Designing a nanobody against glutaredoxin-2

The target is mitochondrial glutaredoxin-2 from Apocrita: MGSVSSTKRPIMPSTRDLVNELIAKDSIVIFSKTYCPYCTMAKKVFDSLKKTYTAVELDDREDAQEIQDVLGEITGARTVPRVFLNGECLGGGTDVKKLYENGELEKKF

The starting nanobody, numbered sequentially along its chain, is: QLQLVESGGGLVQAGGSMRLSCAASRNIADLLVGWHRQAPGKQRELVAKIYYSVTYYADSVKGRFTISRDNTKNTVYLQMNSLKVEDTAVYYCAASKLGRAPKYWGQGTQVTVSS

This is the structural model for those sequences.
Amino acid sequence: MGSVSSTKRPIMPSTRDLVNELIAKDSIVIFSKTYCPYCTMAKKVFDSLKKTYTAVELDDREDAQEIQDVLGEITGARTVPRVFLNGECLGGGTDVKKLYENGELEKKF
Amino acid sequence: QLQLVESGGGLVQAGGSMRLSCAASRNIADLLVGWHRQAPGKQRELVAKIYYSVTYYADSVKGRFTISRDNTKNTVYLQMNSLKVEDTAVYYCAASKLGRAPKYWGQGTQVTVSS
């Protein structure tokens, strides 16, 4: 009774395709964890500049580690925050804060 | 090396339309390509970008501008409709690998929108 067996499901986009799409879809994208102080630091920099950002929160995602692996491939670091502006990786929270404090971040918009 | 050459700019009346082209000297299908503009006395700003089929538009142009690509011609387009005087600028095409700063820039094409 009833059909059983694994049926072939549609191939889900690879985690690499997902991460690439997320980076390309918005101007400012922050891969983040909600409890991370450095993630909050990066978010506050953009708040101070009155710029909207998309936060991709990894806290409870099943694919969090895979996403971080892809970020490592793209940027050389897998830690959060990983911050992208118009497709360019700006680094982590301290990198973004440094760019803000020296006036260089405002030139990248 | 990659060369980018913009074309299609010129003078247009407000409310008009214009299409810019960015022709690349080689295949750019795997690159992020953006249109930037710089108005007199202002900093350069991103207007639109495309990566494969994923597009982004600055709020100031959303709904009026459309970015597209034809990979068989190694060309990216910017269709600009409902043009405003505020759209007057030099428009630059730029390309990079995703994650990197724009590495390749065109020389720019002037767009002048008169009232």
């Amino acid at each position: 009774m009833g059909s059983v067996s694994s049926t072939k499901r549609p191939i889900m986009p690879s985690t690499r395709d997902l991460v690439n799409e997320l980076i390309a879809k918005d101007s400012i994208v922050i891969f983040s964890k909600t409890y991370c102080p450095y993630c909050t630091m990066a978010k506050k920099v953009f708040d101070s500049l009155k710029k909207t950002y998309t936060a991709v929160e990894l806290d409870d995602r099943e694919d969090a580690q895979e996403i971080q692996d892809v970020l490592g491939e793209i940027t050389g670091a897998r830690t959060v925050p990983r911050v992208f502006l118009n497709g360019e990786c700006l680094g982590g929270g301290t990198d973004v804060k440094k760019l803000y404090e020296n006036g260089e971040l405002e030139k990248k918009f | 090396q990659l060369q980018l050459v913009e074309s299609g700019g010129g003078l247009v009346q407000a409310g008009g339309s214009m299409r810019l082209s960015c022709a690349a000297s080689r295949n750019i299908a795997d690159l992020l390509v953006g249109w930037h503009r710089q108005a007199p006395g202002k900093q350069r700003e991103l207007v639109a970008k495309i990566y494969y089929s994923v597009t982004y538009y600055a709020d100031s142009v959303k709904g009026r501008f459309t970015i597209s690509r034809d990979n068989t011609k190694n060309t990216v387009y910017l269709q600009m409709n409902s043009l405003k005087v505020e759209d007057t600028a030099v428009y630059y095409c730029a390309a990079s690998k995703l994650g990197r700063a724009p590495k390749y820039w065109g020389q720019g094409t002037q767009v002048t929108v008169s009232s």

All structures and binding outcomes here are computed predictions, and none has been checked by experiment.

1. Does Y51H enhance affinity over the starting nanobody, our first working design? Tyr51 sits in the binder's CDR2 and rests against Asn20 and Ala24 on a target helix. No, predicted affinity is greatly diminished, and Tyr51 stays. The candidate cannot be placed reliably on the target, so we can only infer that the smaller, more polar histidine ring covers this helix surface less well.

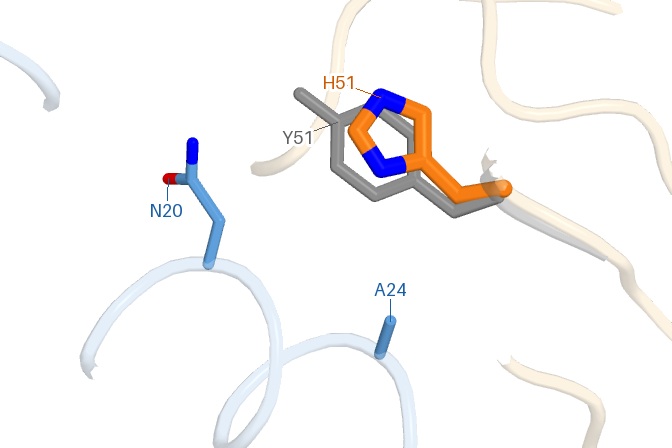
Y51H is overlaid on the earlier design's pose, with the old side chain in gray, the new one in orange and target residues Asn20 and Ala24 in blue. These views use one predicted model apiece and draw its polar contacts as dashes; a bond that most other predictions lack is treated as absent in the text.

2. The binder's Leu32, in CDR1, just grazes the target loop at Asn86 and Gly87. Would we regret ordering L32N? Probably, since predicted binding gets far worse, and we keep leucine. No dependable binding arrangement emerges. Such faint contacts do not explain so large a loss, though leucine may help support the binder's own loops.

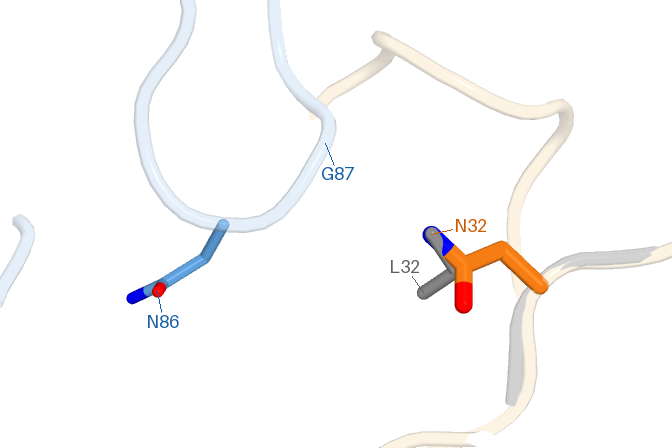
L32N is overlaid on the earlier design's pose beside target residues Asn86 and Gly87.

3. How does Y51F look for binding, given that it keeps the aromatic ring lying against the target's Asn20 and Ala24? Poor: modelled binding deteriorates sharply, and the substitution is dropped. The complex is too uncertain to show new contacts. Only the hydroxyl has been removed, which suggests that this position needs tyrosine's polar tip.

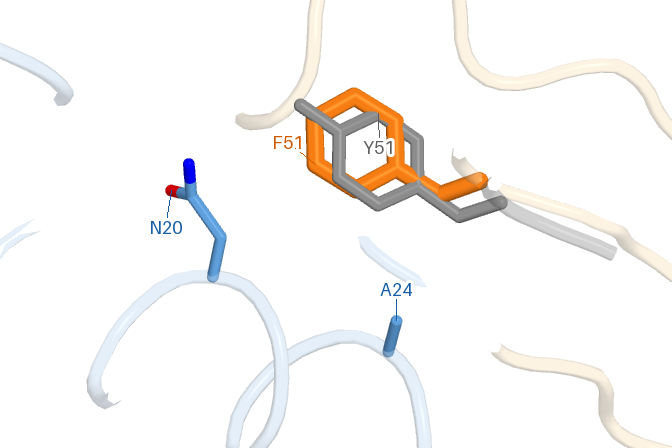
Y51F is shown with target residues Asn20 and Ala24.

4. The binder's Tyr51 meets the target's Asn20 and Ala24, while Leu98 in CDR3 meets the target's Asn20 and Ile23. Is it true that Y51L with L98F would impair recognition? True, predicted recognition is badly impaired, and neither is kept. There is no trustworthy structure to inspect. Losing tyrosine may be enough to account for this, so we cannot judge Phe98 separately.

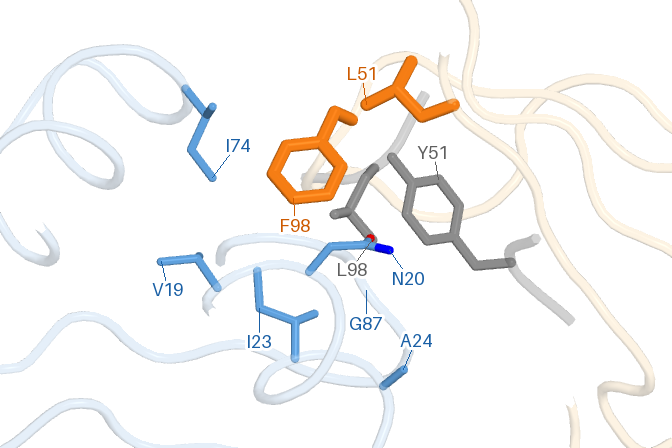
L98F and Y51L are shown among target residues including Asn20, Ile23 and Ala24.

5. Do K49S and V54W, both in CDR2, enhance affinity? The binder's Lys49 hydrogen-bonds to the target backbone at Ile23 and Asp26 and leans on Ala24 and Asn86, while its Val54 fits against the target's Glu21, Ala24 and Lys25. No, computed affinity falls steeply, and both are discarded. The candidate finds no convincing position. Serine is probably too short to reach that backbone, and tryptophan may crowd the helix, but we cannot separate their effects.

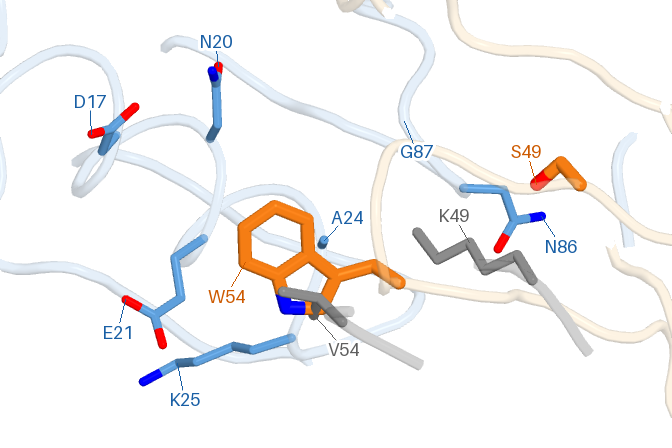
V54W and K49S are shown with target residues including Glu21, Ala24, Lys25 and Asn86.

6. Neither Tyr52 in the binder's CDR2 nor Lys97 in its CDR3 keeps a consistent contact with the target. Would we regret ordering Y52K with K97R? No, predicted binding improves greatly, and this candidate becomes the working design. Neither new residue holds a lasting contact either, so direct contacts do not explain the gain. An added positive charge might suit the acidic residues of the target helix, or the loops might settle differently, but the credit belongs to the pair.

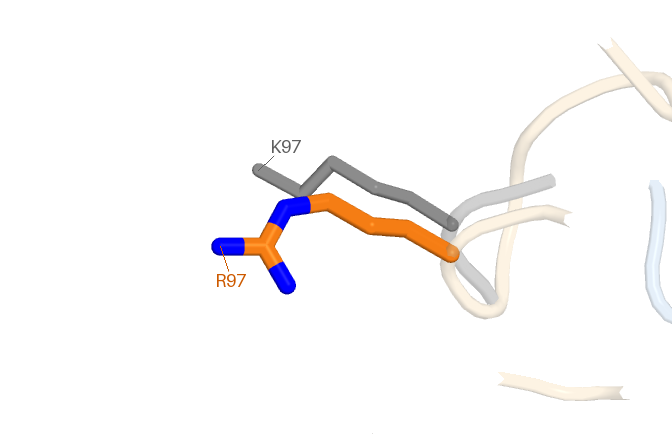
K97R is shown, with no target residue near enough to draw.

7. How do T55W and R100Y look for binding? Thr55 in the binder's CDR2 brushes the target's Lys25, and Arg100 in CDR3 skims the target's Gly87 and Glu88. They look poor, with a large drop in predicted binding, and we take neither. No reliable complex is modelled. Large aromatic groups at these peripheral sites may disturb the loops, although either substitution could be responsible.

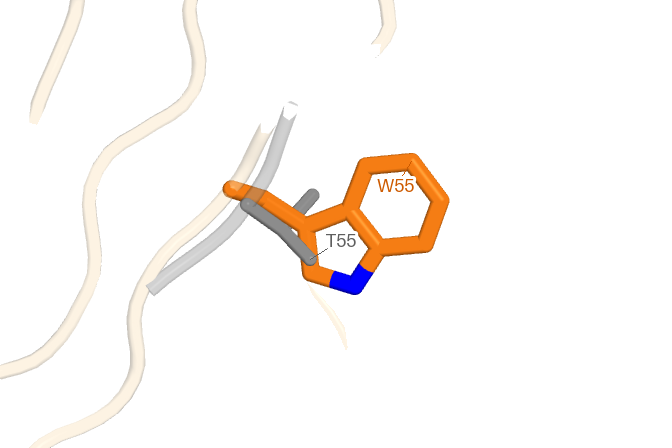
T55W is overlaid on the earlier design's pose, with no target residue near enough to draw.

8. Return to the binder's Leu32 and its faint contact with the target's Asn86 and Gly87. Is it fair to say that L32M would impair recognition? It is: predicted recognition is worse, so leucine remains. Met32 does settle against the target's Gly87, but closer contact brings no benefit here. Since asparagine also fares badly, leucine's branched, nonpolar shape may be what matters.

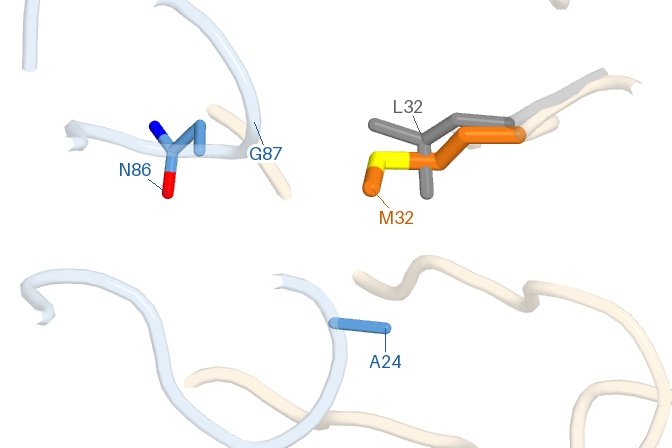
L32M is shown with target residues Ala24, Asn86 and Gly87.

9. In the working design, Tyr51 now hydrogen-bonds to the target's Asn20 as well as resting on it and Ala24. Tyr56, also in CDR2, lies across the target's Lys25, Asp26 and Ser27. Does Y51T with Y56S enhance affinity? No, expected affinity is much diminished, and both tyrosines stay. The candidate's placement is uncertain. Threonine and serine retain hydroxyls, but presumably lack the reach and broad surface that the rings provide.

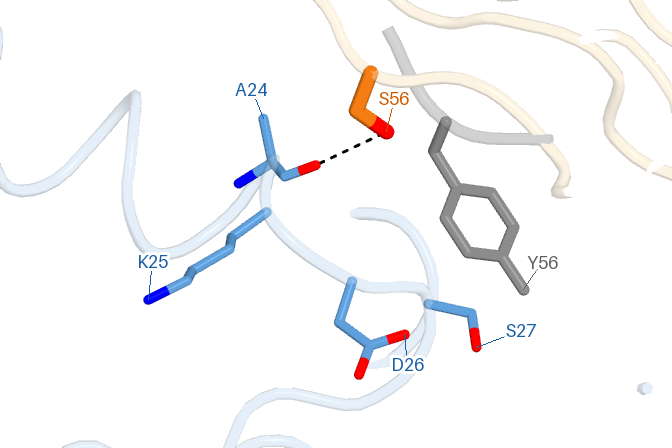
Y56S is shown with target residues Ala24, Lys25, Asp26 and Ser27.

10. Would Y56N with L98R be an order to regret? The binder's Tyr56 covers target residues Lys25 to Ser27, and its Leu98 sits against the target's Asn20 and Ile23. Probably so, as modelled binding gets much worse, and we leave both behind. New contacts cannot be assigned with confidence. Losing an aromatic surface and bringing a charge toward the target's nonpolar Ile23 are both plausible costs.

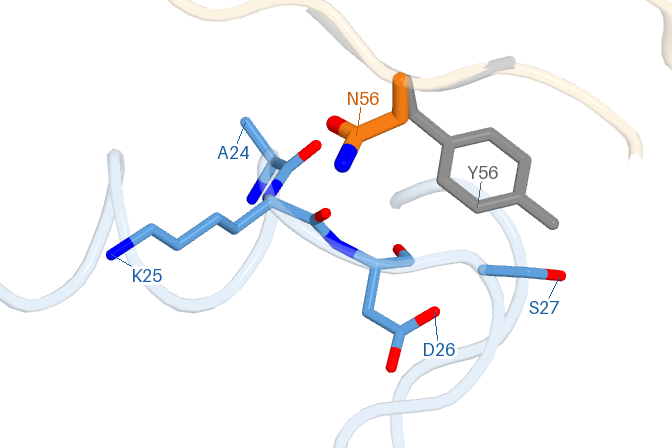
Y56N is overlaid on the earlier design's pose near target residues Ala24, Lys25, Asp26 and Ser27.

11. In the binder's CDR3, Gly99 forms backbone-to-backbone hydrogen bonds with the target's Gly87 and Cys89, and Ala101 touches the target's Glu88. What is the outlook for G99H with A101K? Poor: predicted binding deteriorates severely, and the working design stands. No clear docking emerges. Backbone pairing at a strand edge brings the chains close, so a side chain at position 99 may not fit, though the lysine could also contribute.

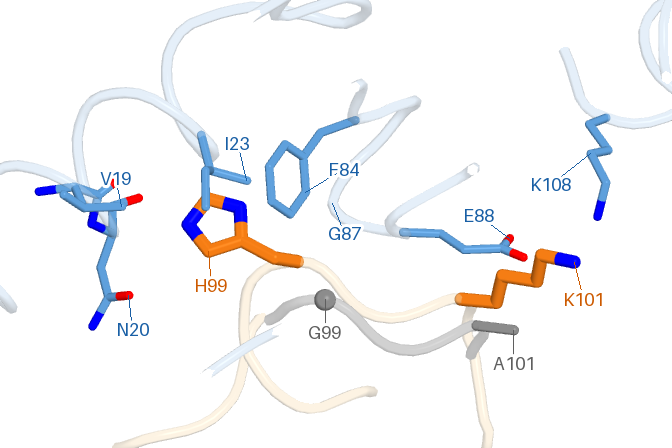
G99H and A101K are overlaid on the earlier design's pose among target residues including Ile23, Phe84, Gly87 and Glu88.

12. Suppose someone claims that Y56R with R100G would impair recognition. The binder's Tyr56 spans target residues Lys25 to Ser27, and its Arg100 lightly meets the target's Gly87 and Glu88. Does the claim hold? It does: computed recognition is heavily impaired, and the pair is rejected. Arg56 contacts the target's Asp26, forms a salt bridge with it and hydrogen-bonds to Ser27, but leaves Lys25. Gly100 remains marginal, and the binder's Arg97 gains a hydrogen bond to the target backbone at Ile74. Meanwhile, the binder's Lys49 loses its contact with the target's Ala24 and its bond to the Asp26 backbone. The new polar contacts apparently cannot repay these losses, and glycine may also loosen CDR3.

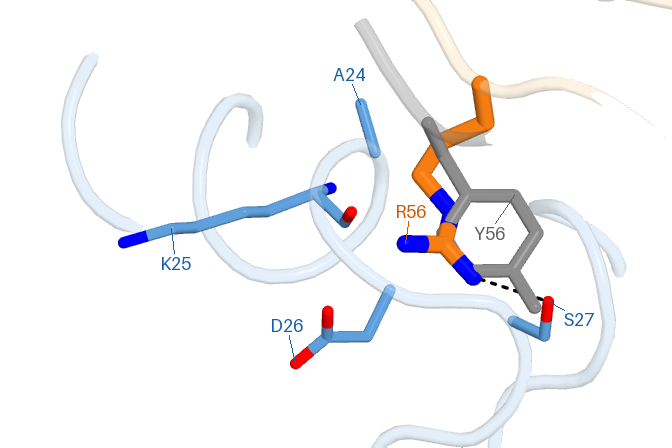
Y56R is shown with target residues Ala24, Lys25, Asp26 and Ser27.

13. Do A101P and P102F in CDR3 enhance affinity over the working design? The binder's Ala101 rests on the target's Glu88, while its Pro102 has no persistent target contact. Yes, predicted affinity is enhanced, and both are carried forward. Pro101 keeps the Glu88 contact, and Phe102 just reaches the target's Asn86. With so little change in contacts, moving the proline may favor a useful loop shape, but neither substitution is tested alone.

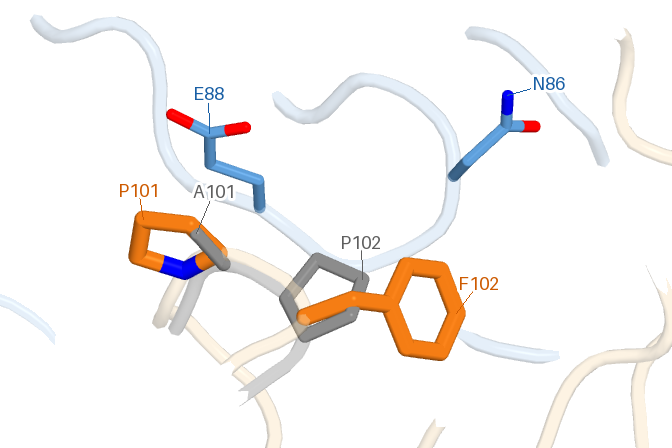
A101P and P102F are shown with target residues Asn86 and Glu88.

14. The binder's Tyr51 bonds to the target's Asn20 and lies against Ala24, and its Gly99 pairs with the target backbone at Gly87 and Cys89. Would we regret ordering Y51F with G99L? Probably, because expected binding is far worse, and neither is adopted. The modelled placement is unreliable. Phenylalanine cannot make the hydroxyl's bond and has already fared badly alone, so crowding by Leu99 is plausible but unproven.

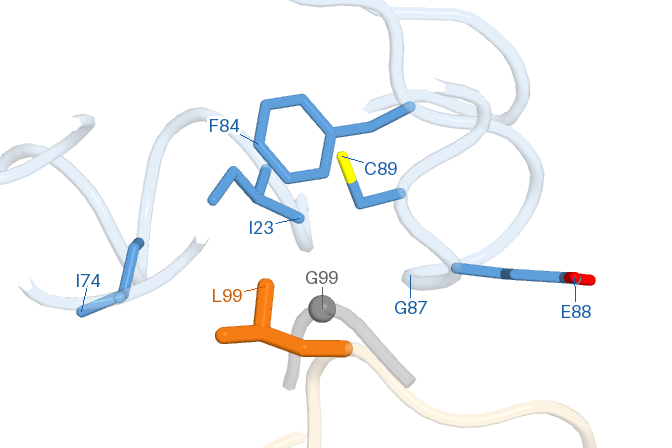
G99L is shown among target residues including Ile23, Gly87, Glu88 and Cys89.

15. How does binding look with T55S and Y56L? The binder's Thr55 only grazes the target's Lys25, whereas its Tyr56 lies along target residues Lys25, Asp26 and Ser27. It looks poor, with a steep predicted decline, so we keep the existing residues. No credible complex shows new contacts. Every candidate replacing Tyr56 has lost ground, hinting that its flat ring matters, although each also carries another substitution.

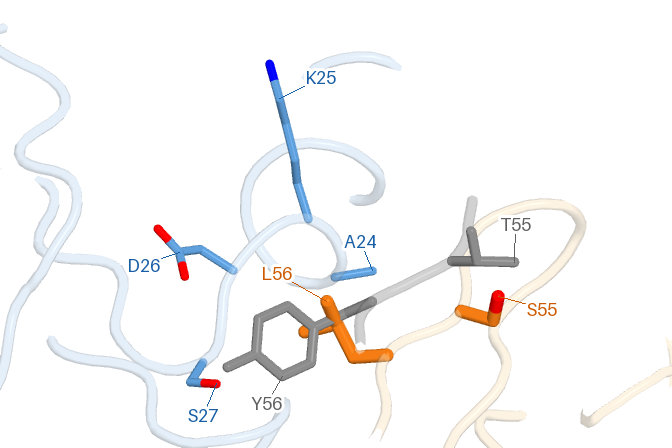
Y56L and T55S are shown with target residues Ala24, Lys25, Asp26 and Ser27.

16. The binder's Val54 nestles against Glu21, Ala24 and Lys25 of the target helix. Is it true that V54Y would impair recognition? True, predicted recognition suffers greatly, and valine stays. The candidate has no well-defined position on the target. Together with the earlier pair containing tryptophan here, this suggests too little room for a large aromatic side chain.

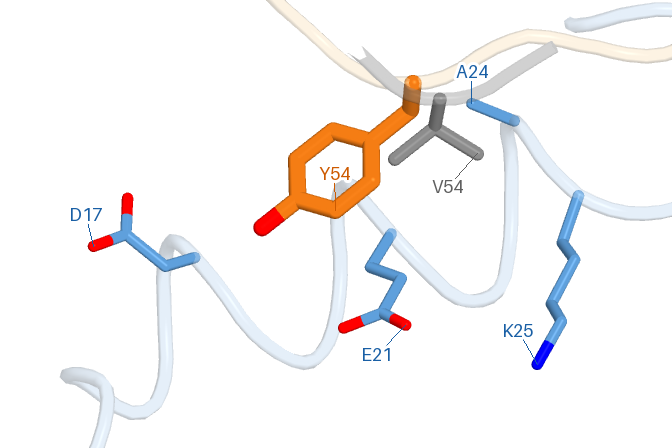
V54Y is shown with target residues Asp17, Glu21, Ala24 and Lys25.

17. Does L98I enhance affinity, moving the branch point of the CDR3 side chain that meets the target's Asn20 and Ile23? Yes, modelled affinity is enhanced, and Ile98 joins the working design. It touches the same target residues as leucine. Elsewhere, the binder's Tyr51 gains contact with the target's Glu21, and its Lys52 forms a salt bridge with the target's Asp17. Isoleucine may subtly reseat the nanobody, letting CDR2 engage more of the helix.

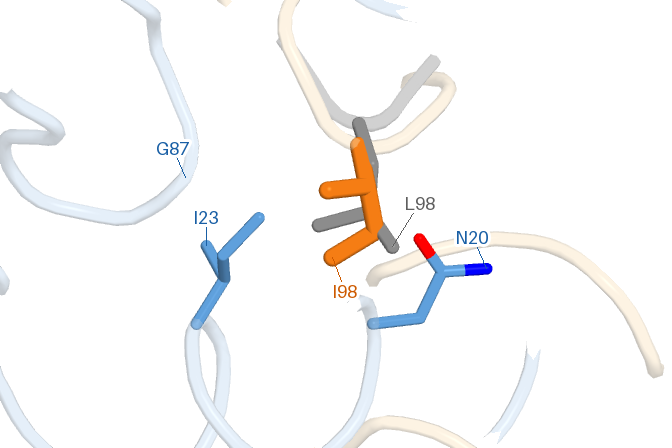
L98I is shown with target residues Asn20, Ile23 and Gly87.

18. Would we regret ordering R100D, which reverses the charge where the binder's Arg100 brushes the target's Gly87 and Glu88? Not really: predicted binding is about the same, and the working design keeps arginine. Asp100 makes the same faint contacts, suggesting that charge here matters little despite the acidic neighbor on the target.

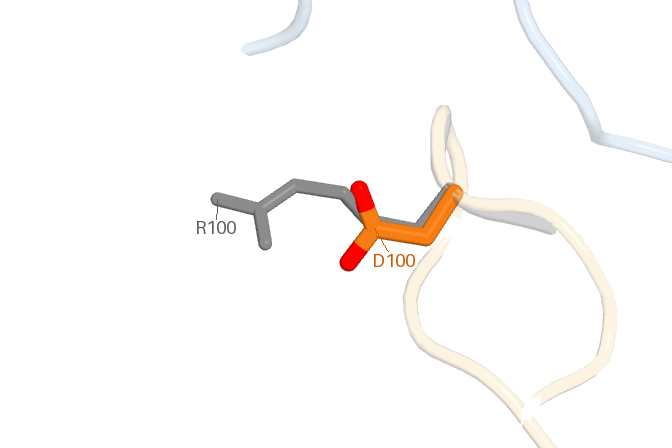
R100D is shown, with no target residue near enough to draw.

The best design overall carries Y52K, K97R, L98I, A101P and P102F, and is predicted to bind far better than the starting nanobody, with a confidently modelled interface. Its sequence is: QLQLVESGGGLVQAGGSMRLSCAASRNIADLLVGWHRQAPGKQRELVAKIYKSVTYYADSVKGRFTISRDNTKNTVYLQMNSLKVEDTAVYYCAASRIGRPFKYWGQGTQVTVSS

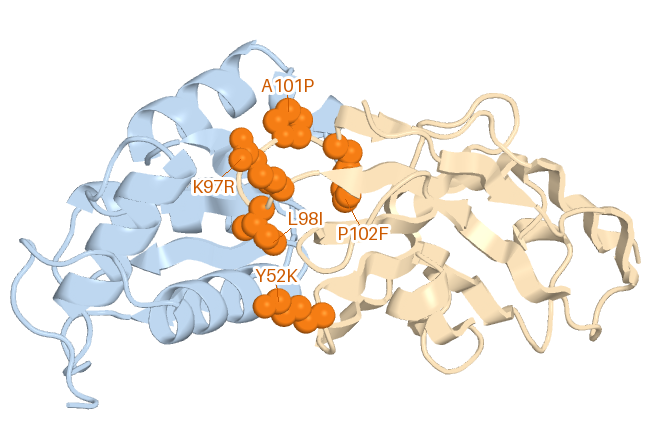
The whole final complex is shown with the target in pale blue, the binder in pale orange and the side chains that differ from the start as orange spheres.

So what does this target want from a binder? Along the target's helix and loop from Asp17 to Ser27, the predictions favor a closely fitted CDR2. The binder supplies a long hydrogen-bond donor at Lys49, a ring with a hydroxyl at Tyr51, a compact nonpolar group at Val54 and a broad aromatic face at Tyr56, while Lys52 offers a positive charge to the target's Asp17. The evidence is firmest at positions 51 and 54, where substitutions are tested alone.

In CDR3, the predictions favor branched, nonpolar Ile98 against the target's Asn20 and Ile23, glycine at 99 for backbone pairing with the target's Gly87 and Cys89, and Pro101 together with Phe102. Binder position 100 tolerates either charge. In the framework, Leu46 rests on the target's Asn86, and Gln43 hydrogen-bonds to the target backbone at Glu106 and Lys107, though neither position is varied.

The predictions argue against removing the binder's Tyr51 hydroxyl, putting a large ring at position 54 or replacing Leu32, and less conclusively against changing Lys49, Tyr56 or Gly99. They favor preserving these residues while adjusting shape and charge beside them.